# Minibinder design against a siderophore-interacting protein domain

A tryptophan sits on a strand of the target, a siderophore-interacting protein C-terminal domain-containing protein from Actinomycetes, beside a helix bearing valine, alanine and leucine side chains. The binder is a 90-residue minibinder. All structures and binding effects described here, however plausible, are computed rather than measured.

Target sequence: MLIFVRSHRRRVPLEHVLVAGHIADLDDIAVALALLPEDAYGQVLIEGPEGSISTLTAPPRVSIHRVDPVTSSLERAVAAWVAEWVPQELDLRRTVTVWLGGHASNLVDLDHLGVDHLTI

Starting binder sequence: SERDLDYWLVVFEEEIDGELRAIAVFIIRDKNGDPLEEVKLDLFNPGNALVQMFKAFIRVFPIVKNKADEELLREAWQEFRDIVDAAKRR

Backbone model:
Amino acid sequence: MLIFVRSHRRRVPLEHVLVAGHIADLDDIAVALALLPEDAYGQVLIEGPEGSISTLTAPPRVSIHRVDPVTSSLERAVAAWVAEWVPQELDLRRTVTVWLGGHASNLVDLDHLGVDHLTI
Amino acid sequence: SERDLDYWLVVFEEEIDGELRAIAVFIIRDKNGDPLEEVKLDLFNPGNALVQMFKAFIRVFPIVKNKADEELLREAWQEFRDIVDAAKRR
Repeated sequence: MLIFVRSHRRRVPLEHVLVAGHIADLDDIAVALALLPEDAYGQVLIEGPEGSISTLTAPPRVSIHRVDPVTSSLERAVAAWVAEWVPQELDLRRTVTVWLGGHASNLVDLDHLGVDHLTI
Repeated sequence: SERDLDYWLVVFEEEIDGELRAIAVFIIRDKNGDPLEEVKLDLFNPGNALVQMFKAFIRVFPIVKNKADEELLREAWQEFRDIVDAAKRR
């Protein structure tokens, strides 16, 4: 039985996004960024060596940052982002979307941070 | 530019192990009509369904050659997110 078809309907809410990953996740992250709406706002945080992320493109309001594993950690950067944005966005009833690269899933424990996310 | 890809995305009810499950079927085709991906996604586990749909997109994305096809895939992804969101409210 066909219960639902919405092949040409879209809702594109204002979206605040975090994409967190490791350099090994770059190809998957590139696809995730291509799927974002043009008005998405947020950050990409990728742990890896200098120069490793220069090939990524994102919507204009999404900034891309490298996390240097020698001087910082992806977990610390993600925790800071969550602390800064997630309570505020929930108070404003805005959508927060968090993507976690599969290779980064051992570096960051988003379940302990209490953040809904999609591991890619 | 002119699109080289097309897609079909529908939701069915199927009986699986004695239970009615909402199943999303996604098919994407190239300009020759040949299917590039065909997946069935059990919406009973919406998080897994999103992951499996994303993996299907990973397999298709290397053949995207123009902005129109990229926009088509973005539209399909947003439609699927809406379907998953609706399934979570059930």

Initially, binder helices 1 and 2 cover the region around the target's W99 and L35, while binder strand 1 pairs with the target's N-terminus. Each design is compared with the working design, the best so far, whose mutations it inherits.

## Polar residues of helix 2

The first design makes the mutation D82->N, at an aspartate that grazes the target's R9. The variant shows essentially unchanged predicted binding and is not kept. The pose shifts and N82 has no stable partner, suggesting that the charge here matters little.

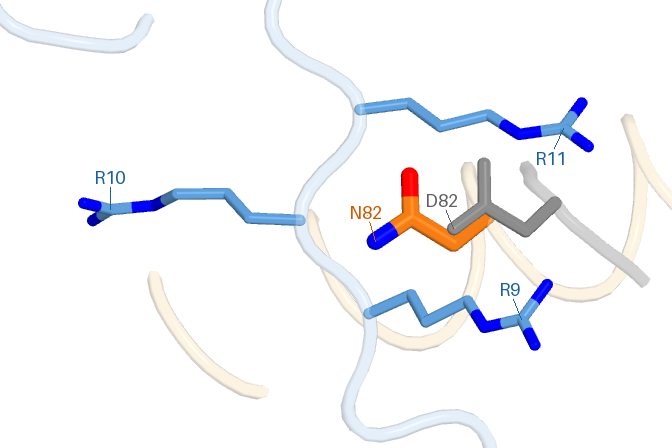
D82->N near target R9, R10 and R11, with the old side chain gray, the new one orange and target residues blue. Here and below, any dashes link polar atoms that lie close in one sampled model; the text goes by what most predictions agree on, which may be fewer bonds.

R81->G removes an arginine that forms a salt bridge with target E15 and a hydrogen bond to target T97. Predicted binding goes down. The binder cannot be placed reliably, perhaps because glycine both gives up those bonds and loosens the helix.

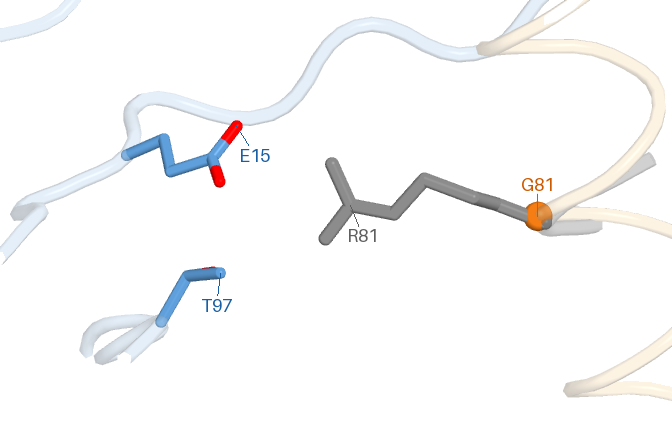
R81->G laid onto the earlier pose, with target E15 and T97.

E70->N replaces a glutamate that only brushes target A34. The modelled interaction suffers, and the binding geometry becomes uncertain. So faint a contact does not explain the loss, though asparagine's low helix propensity may contribute.

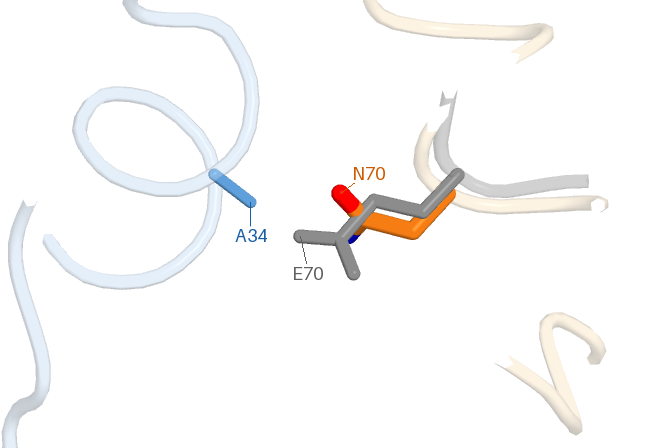
E70->N beside target A34.

## The contact face of helix 1

I58->A shortens an isoleucine that rests against target D28. The mutation is predicted to improve binding and enters the working design. A58 lightly touches target D28 and V31, and the likely benefit is that a bulky nonpolar group no longer crowds a carboxylate that prefers water.

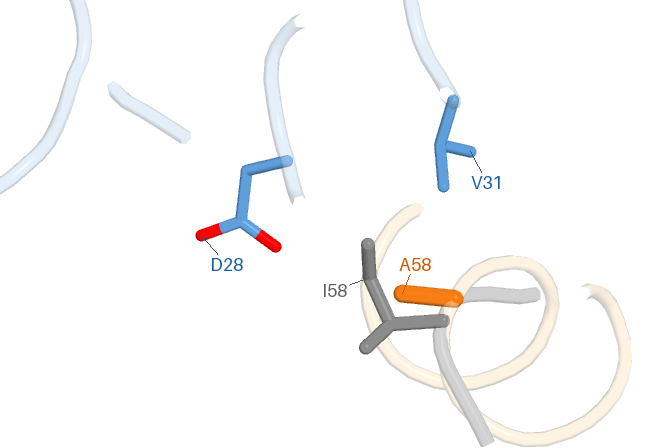
I58->A with target D28 and V31.

F54->L changes a phenylalanine nestled among target D28, V31, A32, L35, W99 and I120. The variant shows far poorer predicted binding, and no dependable arrangement of the complex emerges. Leucine is hydrophobic too, but presumably cannot fill this pocket between helix and strands as the flat ring does.

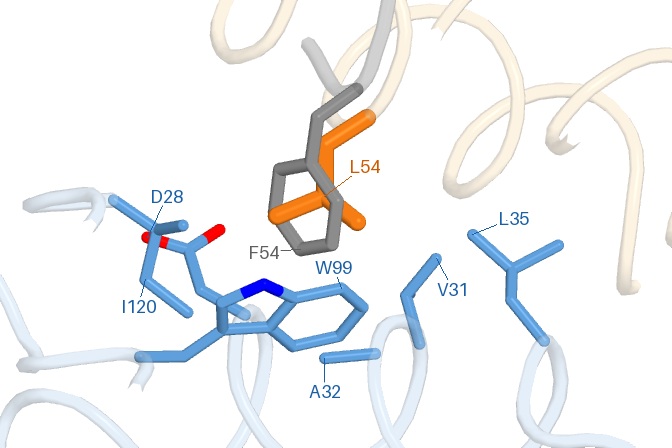
F54->L among target D28, V31, A32, L35, W99 and I120.

G47->K adds a long, positive side chain where glycine just reaches target L118. Predicted binding goes up sharply, and K47 joins A58 in the working design. The lysine forms a salt bridge with target D116 and a hydrogen bond to the backbone of target H117. This polar anchor appears to outweigh the contacts lost elsewhere, between binder F12 and target L2 and between binder W77 and target L118.

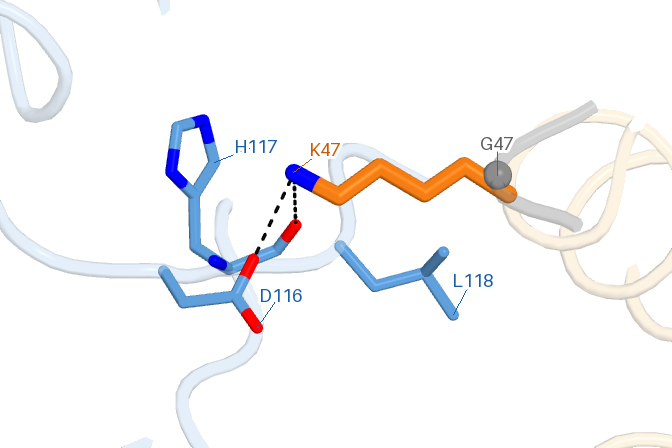
G47->K with target D116, H117 and L118.

F57->L replaces a ring that lies against target L35. The modelled interaction is largely unaffected, so the working design keeps F57. Leucine maintains the contact, and binder A58 settles onto target V31. Aromatic character seems unnecessary at position 57.

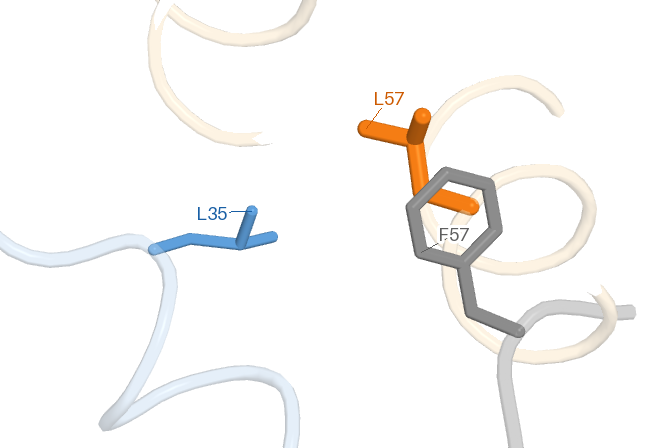
F57->L beside target L35.

F57->M offers target L35 a flexible methionine in place of the same ring. This is expected to make little difference to binding and is not carried forward. Again the contact survives and binder A58 meets target V31, consistent with a position that accepts several sizeable nonpolar side chains.

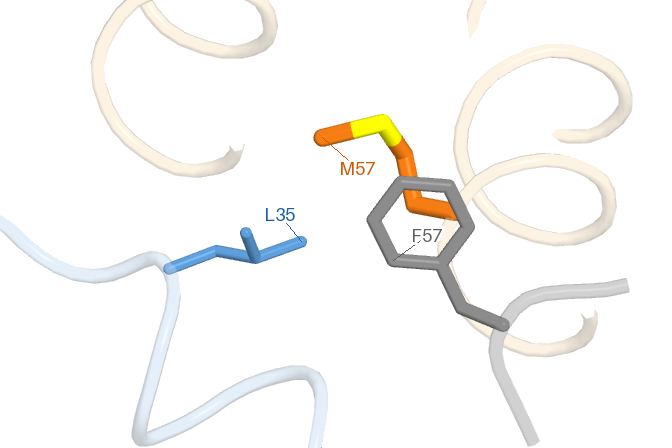
F57->M beside target L35.

## Both helices around the target's L35

The next design combines L50->I, F54->W and E70->H. L50 leans on target L118, F54 fills the pocket beside target W99, and E70 skims target A34. The variant shows much poorer predicted binding and has no trustworthy placement. Tryptophan may be too large for the pocket, but its effect cannot be separated from the others.

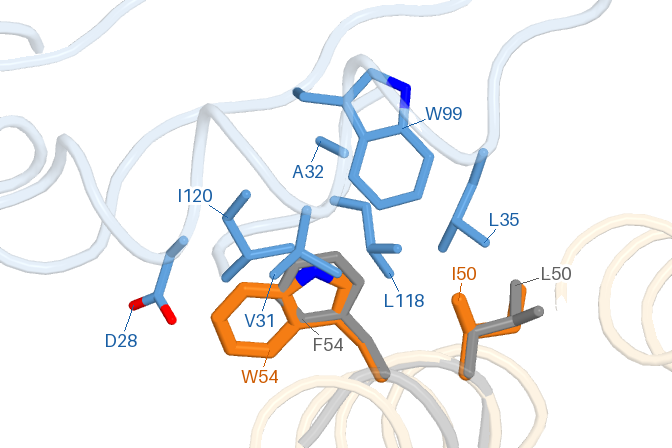
F54->W and L50->I laid onto the earlier pose, with target D28, V31, A32, L35, W99, L118 and I120.

V51->L, F61->A and E70->A come together. On the target, V51 contacts L118, F61 covers V31 and A34, and E70 grazes A34. Predicted binding drops steeply. L51 only brushes target L118, T119 and I120, A61 scarcely reaches target V31, and A70 has no lasting contact. Looser packing along helix 1 is a plausible cause.

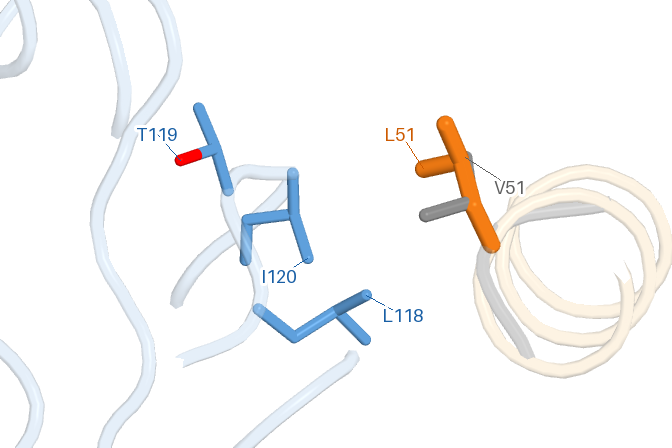
V51->L with target L118, T119 and I120, the old binder laid onto the new pose.

Another design carries F57->L, F61->A and A68->E. The rings cover target L35, V31 and A34, while A68 has no regular partner. The modelled interaction suffers. L57 still meets target L35 and E68 stays unengaged, but A61 hardly touches target V31, and binder V51 leaves target L118. Since F57->L alone is neutral, suspicion falls mainly on the missing ring at 61, although E68 is not excluded.

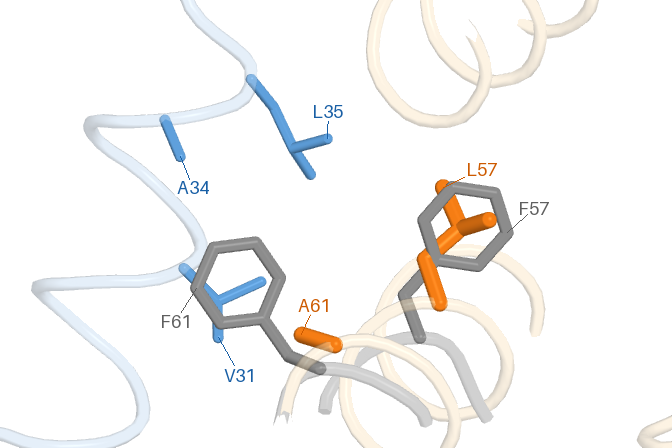
F61->A and F57->L with target V31, A34 and L35.

R74->Q alters an arginine that hydrogen-bonds to the backbone of target A34 and L36 and lies along target L35 and L36. The mutation is predicted to impair binding severely. Glutamine keeps the hydrogen bonds and the L35 contact but loses the packing against L36, while binder D82 gains a salt bridge with target R9. These modest changes do not explain so large a loss. Arginine's charge may suit the carbonyls at the end of the target helix.

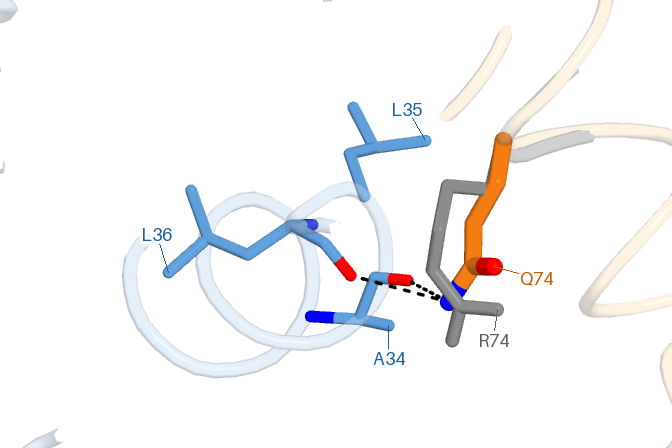
R74->Q with target A34, L35 and L36, the old binder laid onto the new pose.

V51->R, F61->E and W77->F change residues that contact, respectively, the target's L118, its V31 and A34, and its L35 and W99. The variant shows far poorer computed binding. F77 retains both partners, but R51 merely skims target L118 and T119, E61 keeps only target V31, and binder F54 loses target W99. Placing charges against nonpolar surface is a likely cost, though the smaller ring at 77 could contribute.

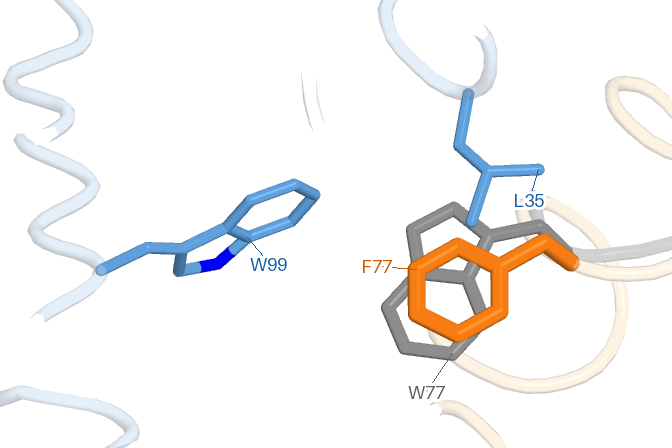
W77->F with target L35 and W99, the old binder laid onto the new pose.

F54->I, F61->Y and L73->N change the pocket phenylalanine, the ring over target V31 and A34, and a leucine at the edge of target L35. Predicted binding goes down heavily. Y61 and N73 preserve the earlier contacts, whereas I54 only grazes target V31, L35 and I120. An underfilled pocket is the likeliest explanation, and a new salt bridge from binder K55 to target D28 does not make up the loss.

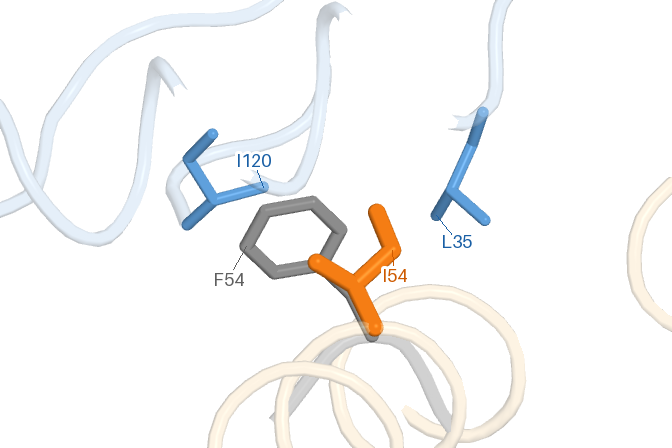
F54->I with target L35 and I120, the old binder laid onto the new pose.

## The rim of the site

R81->T shortens the arginine paired with target E15. The modelled interaction suffers badly. Threonine makes no consistent contact with the target. Together with the glycine variant, this suggests that position 81 needs a long, positive side chain to reach the glutamate.

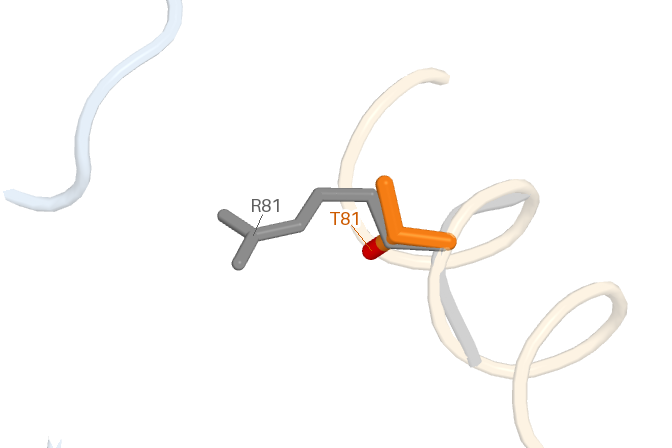
R81->T, with the old binder laid onto the new pose and no target residue near enough to draw.

A58->P, F61->M and R74->Y all face the target helix. There A58 lightly meets target D28 and V31, F61 covers target V31 and A34, and R74 bonds to the backbone of target A34 and L36. The combination is expected to impair binding greatly, and the complex cannot be modelled with confidence. Proline may distort helix 1 and tyrosine may forfeit the backbone bonds, but neither effect is isolated.

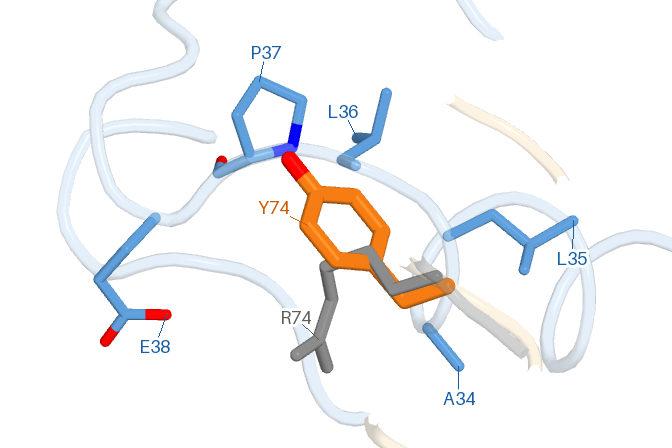
R74->Y laid onto the earlier pose, with target A34, L35, L36, P37 and E38.

K47->H, F57->L and A58->I replace the lysine bonded to target D116 and H117, the ring on target L35, and the alanine near target D28 and V31. The variant shows much poorer predicted binding, with no reliable docked position. Histidine is shorter than lysine and mostly uncharged, so it probably loses the salt bridge, while I58 reverses an earlier gain.

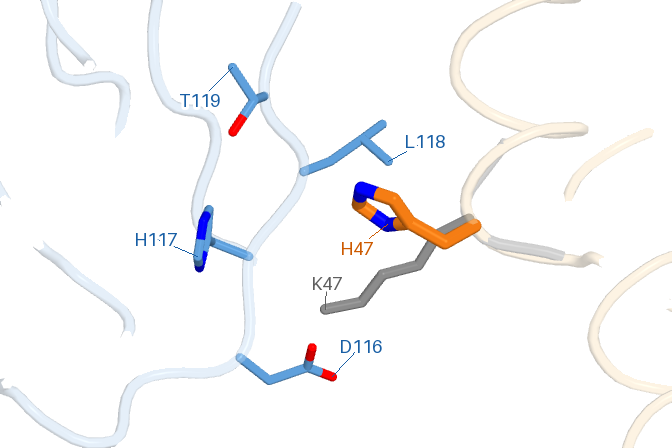
K47->H laid onto the earlier pose, with target D116, H117, L118 and T119.

F57->L, F61->Y and E70->V change the ring on target L35, the ring over target V31 and A34, and the glutamate brushing target A34. Predicted binding goes up, and all three enter the working design. Each new residue keeps its predecessor's contacts, while binder A58 closes onto target V31 and binder W77 regains target L118. A snugger overall fit may be responsible, but no single mutation can take the credit.

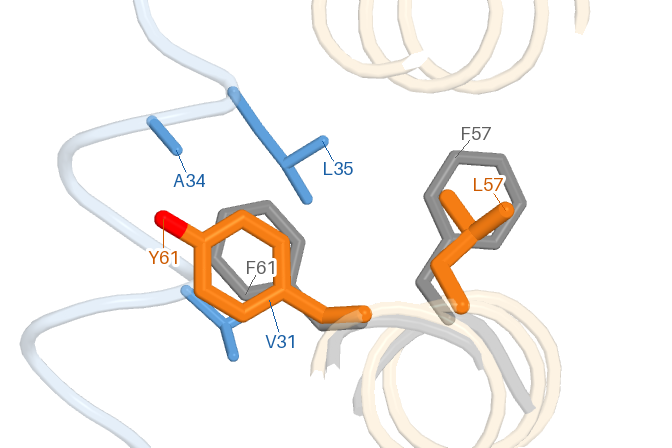
F61->Y and F57->L with target V31, A34 and L35, the old binder laid onto the new pose.

## The whole interface

The best design carries G47->K, F57->L, I58->A, F61->Y and E70->V. It is predicted to bind far better than the start, through a confidently modelled interface built on helices 1 and 2.

Final binder sequence: SERDLDYWLVVFEEEIDGELRAIAVFIIRDKNGDPLEEVKLDLFNPKNALVQMFKALARVYPIVKNKADVELLREAWQEFRDIVDAAKRR

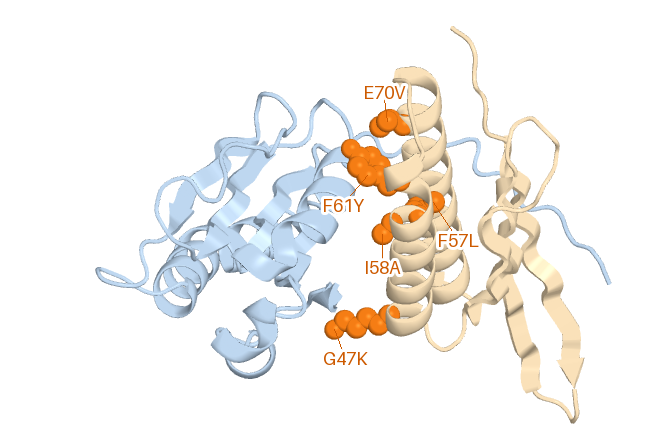
The final complex, with the target pale blue, the binder pale orange and side chains that differ from the start as orange spheres.

The predictions favor a hydrophobic center, with binder F54 in the pocket beside target W99 and binder W77 against target L35, W99 and L118. Around it, nonpolar L50 and V51 cover target L118, and an aromatic ring at 61 covers target V31 and A34. Binder position 57 accepts phenylalanine, leucine or methionine, while 58 does best with a small alanine next to target D28.

At the rim, they favor long, positive binder side chains: K47 for target D116 and the H117 backbone, R74 for the backbone of target A34 and L36, and R81 for target E15. They argue against shortening these anchors, replacing F54, or putting asparagine at 70. On weaker evidence from combined mutations, they also discourage charges at 51 or 61, alanine at 61, and proline at 58.